# Exploring an antibody interface with corrinoid adenosyltransferase

The target is corrinoid adenosyltransferase: MRSIVYTRRGDKGETSLFGSRRVSKDSPRIEAYGSIDELNSCIGVAISFSTSEGVSTLLKKVQKLLFVAGADLATELAARGAGEKVPRIRKEDTRWLEKESDELLTKLPPLKNFILPGGGQSAANLQLARSVCRRAERRIVAVGRVEAINPELIPFINRLSTYLFNLARYSNFIEGRQEEAWKKD

The starting antibody Fv, numbered sequentially along each chain, is: VH: EVQLVQSGAEVKKPGESLKISCKGSGYTFTRYLIGWVRQMPGKGLEWMGYIYTNNGDTRYSEKFKVQVTISADKSISTAYLQWSSLKASDTAMYYCARIKPQEGVTWYMDVWGQGTLVTVSS VL: DIVMTQTPLSLSVTPGQPASISCRSSQSIGGFSLLDGLHWYLQKPGQSPQLLIYEFSKRASGVPDRFSGSGSGTDFTLKISRVEAEDVGVYYCMQDKKGLFTFGQGTKVEIK

Predicted starting complex, target first:
Amino acid sequence: MRSIVYTRRGDKGETSLFGSRRVSKDSPRIEAYGSIDELNSCIGVAISFSTSEGVSTLLKKVQKLLFVAGADLATELAARGAGEKVPRIRKEDTRWLEKESDELLTKLPPLKNFILPGGGQSAANLQLARSVCRRAERRIVAVGRVEAINPELIPFINRLSTYLFNLARYSNFIEGRQEEAWKKD
Amino acid sequence: EVQLVQSGAEVKKPGESLKISCKGSGYTFTRYLIGWVRQMPGKGLEWMGYIYTNNGDTRYSEKFKVQVTISADKSISTAYLQWSSLKASDTAMYYCARIKPQEGVTWYMDVWGQGTLVTVSS
Amino acid sequence: DIVMTQTPLSLSVTPGQPASISCRSSQSIGGFSLLDGLHWYLQKPGQSPQLLIYEFSKRASGVPDRFSGSGSGTDFTLKISRVEAEDVGVYYCMQDKKGLFTFGQGTKVEIK
């Protein structure tokens, strides 16, 4: 058995998904998968700047869920063999994001103004991750227009962007950073 | 050294007002919340509320939200608990405690004041 | 409000023997939300309460390893593997759900 450090199939603009079917690298499903992978890396950067073990723990759970979302998206719903055992995003994963966002909001001082992205390094990177998350959502929507996908993926990624916004606010709060208000004028 | 130092014991009559204090030292006051806890004679601990010391916002337990006012003066690193009209049932030990949000996403009281005994009797 | 119920309310322990204190919540704490907290405090005679265990099982600074916290859902336990004279006092559990705190009624631990 040979080590597969790389395969020349990627050189032809092809890659494989779970379920062994080969697809073009520019397909909507591959673009969406790549966006989830990019988002997961952004979360990793945010963790590296975090000064809070608790925030890092939350973000690591987000990373585990993004790994599930990536595998879910990469595997057709009708897949057989190894693909049948691929974990998928569940309604409970979205409920977790909603519940955690609500609890973060109850611990934050009320937001009196719109705020600009920024603050400490962790919060700024979480706002960047939020922007990447919104792009990943658009990519997943595009897949759903042309292929059957797990219907829980879109609610999940949508709630994740809200969660990242709230967690960025919380990171600034615990670091004692002032949130910069947006003023009309 | 992180400390919370509370004002001294008070003996009051029903209907009188009272404001007790909790001064923090050895840390950045505005980075932590200050909570208040009541302990009636021979009884357990009851959380009353806390204050976001950076902006003055408060949260109260439902039981206490109209009975007391929590405030702070961040220029002197001091939180306050006050009553406009004391009742005999307000006789208790009152603790302030620092709430540390920096460790994460769960909150708990890591440093406590020495307590202020308030006695309300006719 | 979430009700925290401790059992027993009083406990007499021979020095060197184990002790176990139960805390039960009226709602699930921590199982679904990572923002939920369950903490334990000790109030020694004549003293202010002090943090003992935070976030279910983490020992506060300076707390000996004979103290351990465990549990999930609605059932939580503080264990003392070998009770010493300095462990005398009242033990309280406290929950944090949505930044609203509730203490248990306390468990008094004495040496017999």
């Amino acid at each position: 058995m040979r080590s597969i450090v790389y395969t020349r199939r990627g050189d032809k603009g092809e890659t494989s998904l779970f379920g062994s079917r080969r697809v073009s690298k520019d397909s909507p499903r591959i673009e969406a998968y790549g966006s989830i992978d990019e988002l997961n890396s952004c979360i990793g950067v945010a963790i590296s700047f975090s000064t809070s073990e608790g925030v890092s723990t939350l973000l690591k759970k987000v990373q585990k869920l993004l790994f599930v979302a990536g595998a879910d998206l990469a595997t057709e719903l009708a897949a057989r063999g190894a693909g049948e055992k691929v974990p998928r995003i569940r309604k409970e994963d979205t409920r977790w994001l909603e519940k955690e966002s609500d609890e973060l909001l109850t611990k934050l001082p009320p937001l009196k103004n719109f705020i600009l992205p920024g603050g400490g390094q962790s919060a700024a990177n979480l706002q960047l991750a939020r922007s990447v998350c919104r792009r990943a959502e658009r990519r997943i929507v595009a897949v759903g227009r042309v292929e059957a996908i797990n219907p829980e993926l879109i609610p999940f990624i949508n709630r994740l962007s809200t969660y990242l916004f709230n967690l960025a606010r919380y990171s600034n709060f615990i670091e004692g950073r002032q949130e910069e208000a947006w003023k009309k004028d | 050294e992180v400390q919370l130092v509370q004002s001294g014991a008070e003996v009051k009559k029903p209907g009188e007002s009272l404001k007790i204090s909790c001064k923090g030292s050895g840390y950045t006051f505005t980075r932590y919340l200050i909570g208040w806890v009541r302990q009636m004679p021979g009884k357990g601990l009851e959380w009353m509320g806390y204050i976001y010391t950076n902006n003055g916002d408060t949260r109260y337990s439902e039981k206490f939200k109209v009975q007391v006012t929590i405030s702070a003066d961040k220029s002197i690193s001091t939180a306050y608990l006050q009553w406009s009209s004391l009742k005999a049932s307000d006789t208790a030990m009152y603790y302030c405690a620092r709430i540390k949000p920096q460790e994460g996403v769960t909150w708990y009281m890591d440093v406590w004041g020495q307590g202020t005994l308030v006695t309300v009797s006719s | 409000d979430i009700v925290m119920t401790q059992t027993p309310l009083s406990l007499s322990v021979t020095p060197g023997q184990p002790a176990s204190i139960s805390c039960r919540s009226s709602q699930s704490i921590g199982g679904f939300s990572l923002l939920d907290g369950l903490h334990w405090y000790l109030q020694k005679p004549g003293q202010s309460p002090q943090l003992l265990i935070y976030e279910f099982s983490k020992r506060a600074s300076g707390v000996p390893d004979r103290f351990s916290g465990s549990g999930s859902g609605t059932d939580f336990t503080l264990k003392i593997s070998r009770v010493e004279a300095e462990d005398v006092g009242v033990y309280y559990c406290m929950q944090d759900k949505k930044g609203l705190f509730t203490f248990g009624q306390g468990t008094k631990v004495e040496i017999k």

Every structure and every effect on binding described here comes from computation, not from experiment.

## Round 1: VL Leu35

The first change is VL leucine 35 to arginine. The leucine rests against target Leu58, Glu100, Glu103 and Leu104, and its backbone hydrogen-bonds to target Lys107.

Predicted affinity falls sharply, and no reliable binding mode emerges. Despite the nearby glutamates, a long, charged side chain probably fits poorly beside the target's leucines.

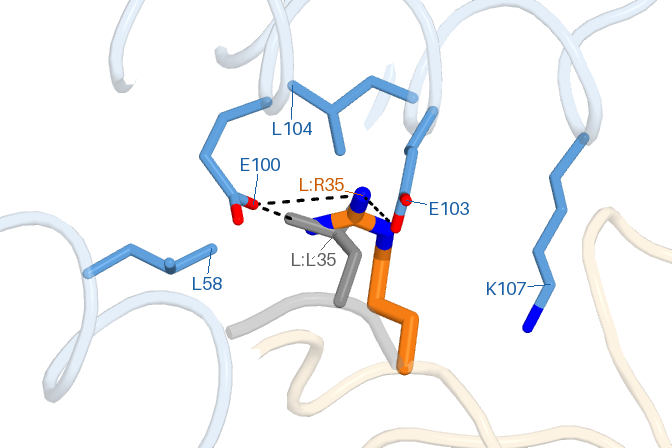
VL leucine 35 to arginine, with the old side chain gray, the new one orange, and target Leu58, Glu100, Glu103, Leu104 and Lys107 blue. Only one of the repeated predictions is pictured each time, with dashes for its possible hydrogen bonds; a bond that most other predictions lack is treated as absent in the text.

## Round 2: VH Asp57

VH aspartate 57, which only grazes target Pro109, Pro110 and Lys112, changes to valine.

Predicted binding is essentially unchanged, so the starting design remains the current lead. Valine packs against target Pro110, and VH Arg31 gains a hydrogen bond to the backbone of target Glu175, apparently to little net effect.

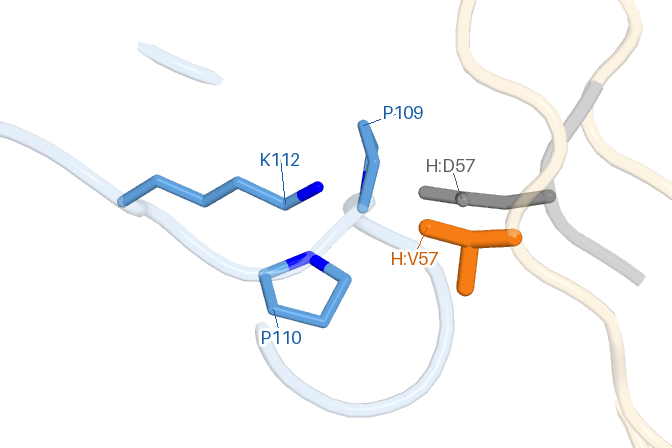
VH aspartate 57 to valine, beside target Pro109, Pro110 and Lys112.

## Round 3: VH Leu33, Glu103, Gly104 and VL Leu35

This round combines VH leucine 33 to tyrosine, glutamate 103 to threonine and glycine 104 to arginine with VL leucine 35 to phenylalanine. The original VH residues contact target Phe173, Gly54 and Tyr170, respectively, the latter two through the antibody's backbone. VL Leu35 lies against target Leu58 and Leu104.

The combination is expected to hurt badly, and the complex cannot be modelled with confidence. Crowding is plausible, but no single change can be blamed.

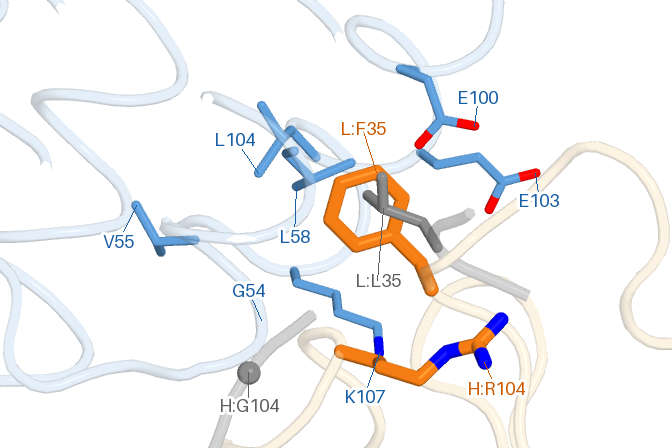
VL leucine 35 to phenylalanine and VH glycine 104 to arginine, near target Gly54, Val55, Leu58 and Leu104.

## Round 4: VH Val105

Next comes VH valine 105 to phenylalanine. The valine touches target Leu58 and Tyr170, while its backbone hydrogen-bonds to target Lys107.

Predicted binding is much weaker, with no dependable placement of the antibody. Both side chains are hydrophobic, which suggests that the ring is simply too large.

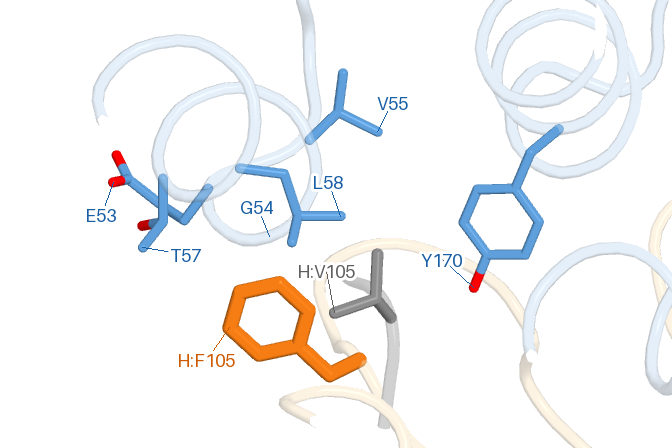
VH valine 105 to phenylalanine, among target Gly54, Val55, Leu58 and Tyr170.

## Round 5: VH Gln102

VH glutamine 102, in faint contact with target Ser52 and Ile174, changes to lysine.

Predicted affinity holds steady, and the change is dropped. Lysine meets target Thr51 and hydrogen-bonds through its backbone to Ser52. However, VH Arg31 loses target Ile174 and Glu175, and VH Pro101 loses target Phe173, so gains and losses may cancel.

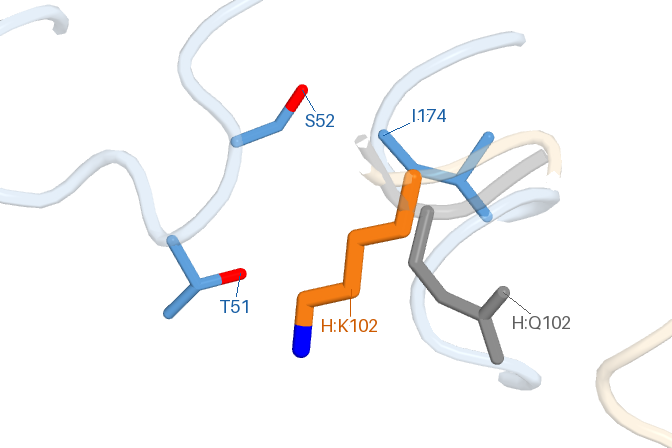
VH glutamine 102 to lysine, with target Thr51, Ser52 and Ile174.

## Round 6: VH Trp107

The change here is VH tryptophan 107 to glutamine. The tryptophan lies against target Lys107 and Phe173 and hydrogen-bonds to Tyr170.

This is expected to reduce affinity greatly, and no convincing complex results. Glutamine can form hydrogen bonds, but probably cannot replace the broad aromatic surface.

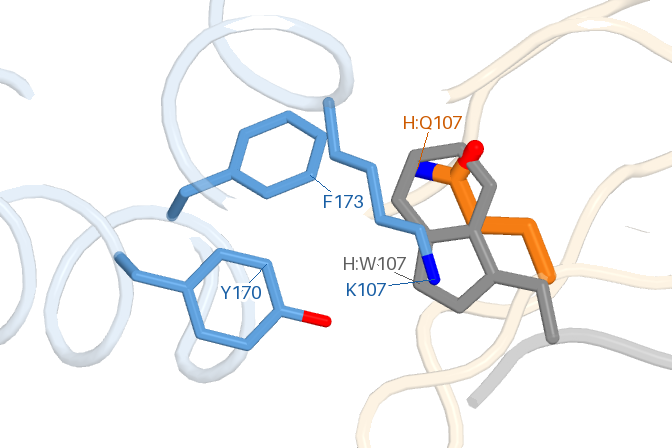
VH tryptophan 107 to glutamine, with target Lys107, Tyr170 and Phe173.

## Round 7: VL Asp96

VL aspartate 96, which forms a salt bridge with target Lys107, changes to phenylalanine.

Predicted affinity falls steeply, leaving the new contacts uncertain. The lysine presumably loses its countercharge and faces a bulky nonpolar ring instead.

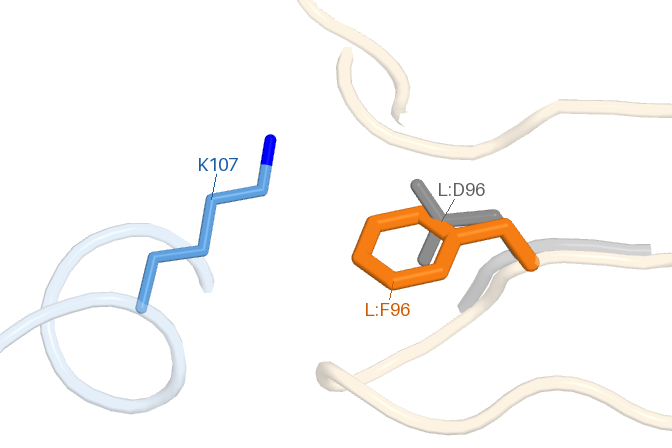
VL aspartate 96 to phenylalanine, beside target Lys107.

## Round 8: VL Leu34

This round changes VL leucine 34 to tryptophan. The leucine touches target Leu58, and its backbone hydrogen-bonds to target Glu100.

Far weaker binding is predicted, without a trustworthy bound structure. The large indole may push this loop away from the target's helices.

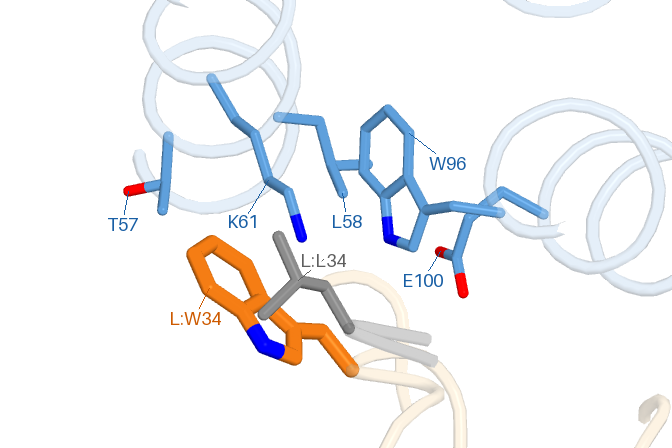
VL leucine 34 to tryptophan, near target Leu58, Lys61, Trp96 and Glu100.

## Round 9: VL Leu35

VL leucine 35 to phenylalanine now appears alone, at the position contacting target Leu58, Glu100, Glu103, Leu104 and Lys107.

Predicted binding is weaker, though less dramatically than with arginine. Phenylalanine keeps the same partners, so the contacts do not explain the loss; leucine's shape may just fit better. The starting design is still the current lead.

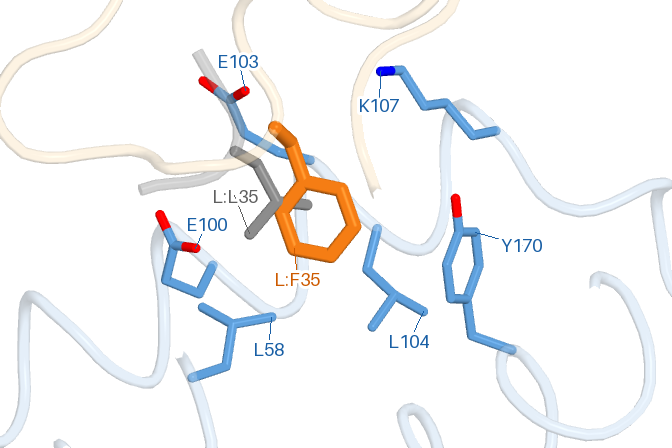
VL leucine 35 to phenylalanine, among target Leu58, Glu100, Glu103, Leu104 and Lys107.

## Round 10: VH Asn55

VH asparagine 55, which just brushes target Pro109, changes to glutamine.

Predicted affinity rises, making this the current lead. Glutamine settles against target Pro109, and VH Asp57 now packs against target Pro110. The extra methylene probably supplies the reach to meet this loop.

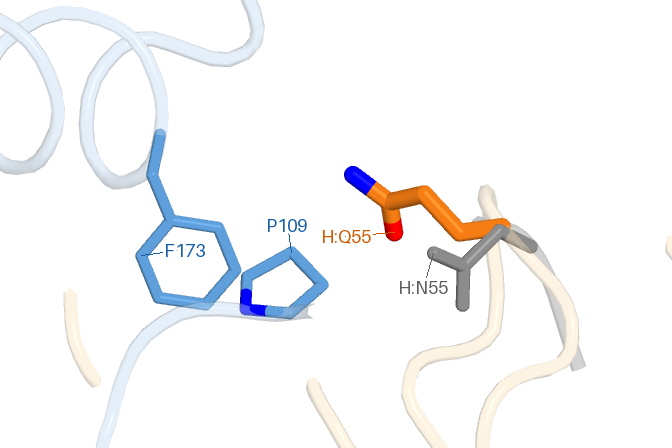
VH asparagine 55 to glutamine, with target Pro109 and Phe173.

## Round 11: VH Asp57

VH aspartate 57, now resting on target Pro110, changes to glutamate.

Predicted binding stays level, and the current lead stands. Glutamate keeps the proline contact and adds a salt bridge to target Lys112. The cost of shedding water and ordering flexible side chains may offset that attraction.

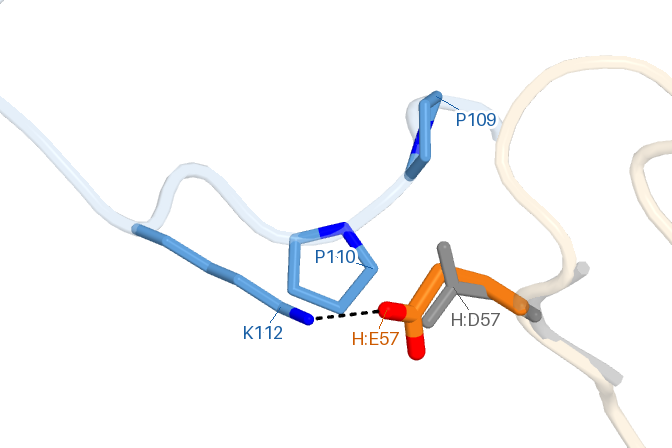
VH aspartate 57 to glutamate, beside target Pro109, Pro110 and Lys112.

## Round 12: VH Asp57, Val105 and VL Lys98, Gly99

VH aspartate 57 to valine and valine 105 to phenylalanine accompany VL lysine 98 to tryptophan and glycine 99 to tyrosine. On the target, the aspartate touches Pro110; the valine Gly54, Val55, Leu58, Lys107 and Tyr170; the lysine Glu103 and Thr106; and the glycine, lightly, Lys107.

Together they are expected to reduce affinity severely, and they yield no credible binding mode. VH Phe105, damaging alone in round 4, could be enough to explain this; the VL changes cannot be judged separately.

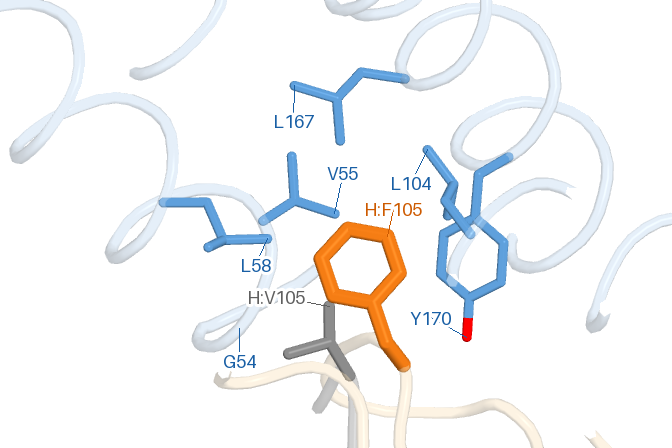
VH valine 105 to phenylalanine, among target Val55, Leu58, Leu104, Leu167 and Tyr170.

## Round 13: VH Pro101

VH proline 101, which sits against target Phe173, changes to isoleucine.

Stronger binding is predicted, and this design, which retains VH Gln55, becomes the current lead. Isoleucine reaches both target Phe173 and Ile174, likely covering more of this hydrophobic patch.

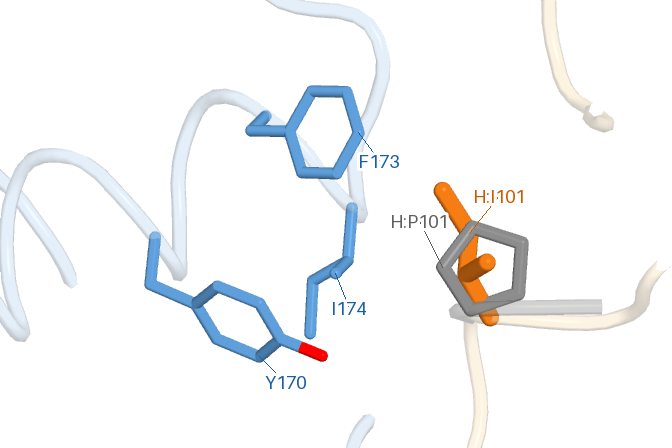
VH proline 101 to isoleucine, with target Tyr170, Phe173 and Ile174.

## Round 14: VH Glu103

The next change is VH glutamate 103 to serine. The glutamate's backbone hydrogen-bonds to target Ser52, Glu53 and Gly54.

Predicted affinity scarcely moves, so the change is not kept. The bonds to Ser52 and Gly54 persist, while the Glu53 bond and the packing of VL Leu35 against target Leu58 disappear. Side-chain identity may matter little where the backbone makes the contacts.

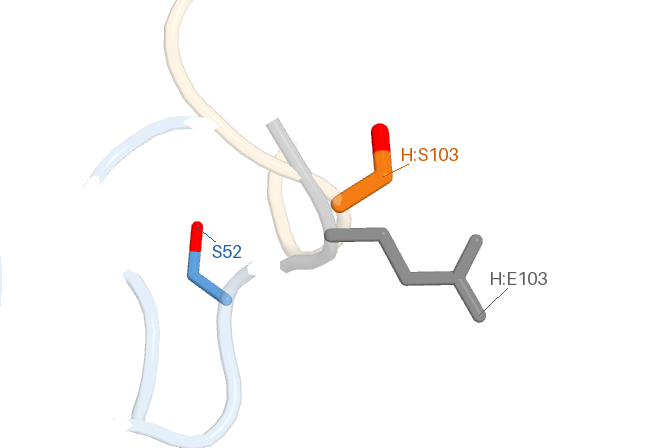
VH glutamate 103 to serine, beside target Ser52.

## Round 15: VH Leu33, Thr106, Trp107 and VL Asp96

VH leucine 33 to tryptophan, threonine 106 to isoleucine and tryptophan 107 to alanine join VL aspartate 96 to tyrosine. The leucine skims target Phe173, and the threonine skims target Lys107. VH Trp107 contacts both of these and target Tyr170, while the aspartate pairs with the lysine.

Predicted binding is far weaker, and the bound arrangement is unresolved. Rounds 6 and 7 suggest that losing the tryptophan and the acid matters, although neither is isolated here.

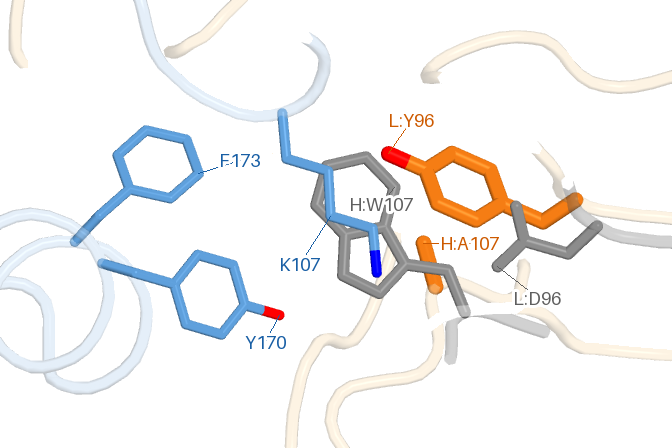
VH tryptophan 107 to alanine and VL aspartate 96 to tyrosine, with target Lys107, Tyr170 and Phe173.

## Round 16: VH Asp57, Lys100, Glu103 and VL Asp96

VH aspartate 57 to glutamate, lysine 100 to asparagine and glutamate 103 to serine come with VL aspartate 96 to glutamate. VH Asp57 touches target Pro110, VH Lys100 has no steady target partner, and VH Glu103 bonds to target Ser52, Glu53 and Gly54. VL Asp96 pairs with target Lys107.

The set is expected to enhance affinity and is carried into the current lead. VH Glu57 adds a salt bridge to target Lys112, VL Glu96 preserves the bridge to target Lys107, and VH Ser103 keeps the bond to target Gly54. VH Asn100 still lacks a steady contact. Elsewhere, VH Asn54 and Gln102 gain hydrogen bonds to the target backbone at Gly176 and Ile174, respectively, as VH Arg31 releases both.

VH Glu57 and Ser103 are each neutral alone, so the benefit may come from the other changes or from the combination.

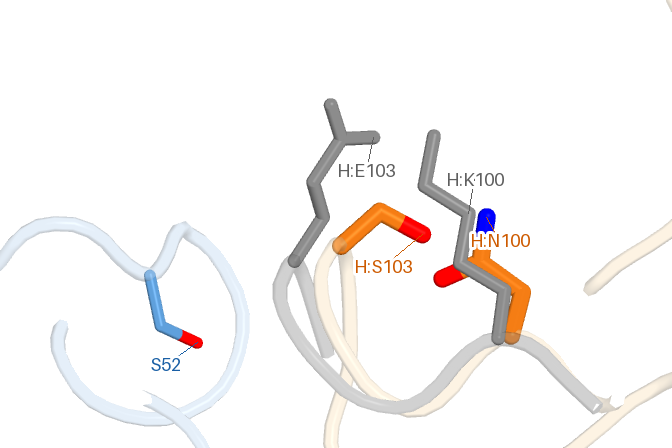
VH glutamate 103 to serine and lysine 100 to asparagine, with target Ser52.

## What the predictions favor

The best design comes from round 16: VH: EVQLVQSGAEVKKPGESLKISCKGSGYTFTRYLIGWVRQMPGKGLEWMGYIYTNQGETRYSEKFKVQVTISADKSISTAYLQWSSLKASDTAMYYCARINIQSGVTWYMDVWGQGTLVTVSS VL: DIVMTQTPLSLSVTPGQPASISCRSSQSIGGFSLLDGLHWYLQKPGQSPQLLIYEFSKRASGVPDRFSGSGSGTDFTLKISRVEAEDVGVYYCMQEKKGLFTFGQGTKVEIK

It carries VH Gln55, Glu57, Asn100, Ile101 and Ser103 plus VL Glu96, and its predicted binding is much stronger than the starting design's.

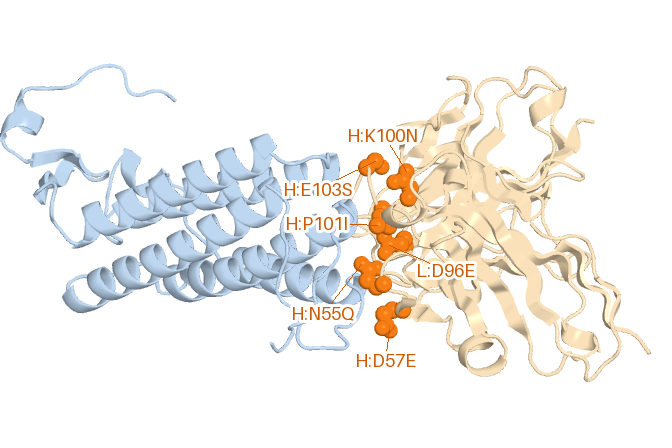
The final complex, with the target pale blue, the antibody pale orange and the changed side chains as orange spheres.

The predictions favor a closely fitted core around target Leu58, Lys107, Tyr170 and Phe173. That means aliphatic side chains at VL 34, VL 35 and VH 105, tryptophan at VH 107, and an acid at VL 96 to pair with the lysine.

Around that core, they favor modest extensions: glutamine at VH 55 to reach target Pro109, and isoleucine at VH 101 to cover target Phe173 and Ile174. VH 57, 102 and 103 tolerate some variation, but an added contact there need not raise predicted affinity.

The changes to avoid are aromatic rings at the aliphatic core positions, arginine at VL 35, and loss of either the VH 107 tryptophan or the negative charge at VL 96.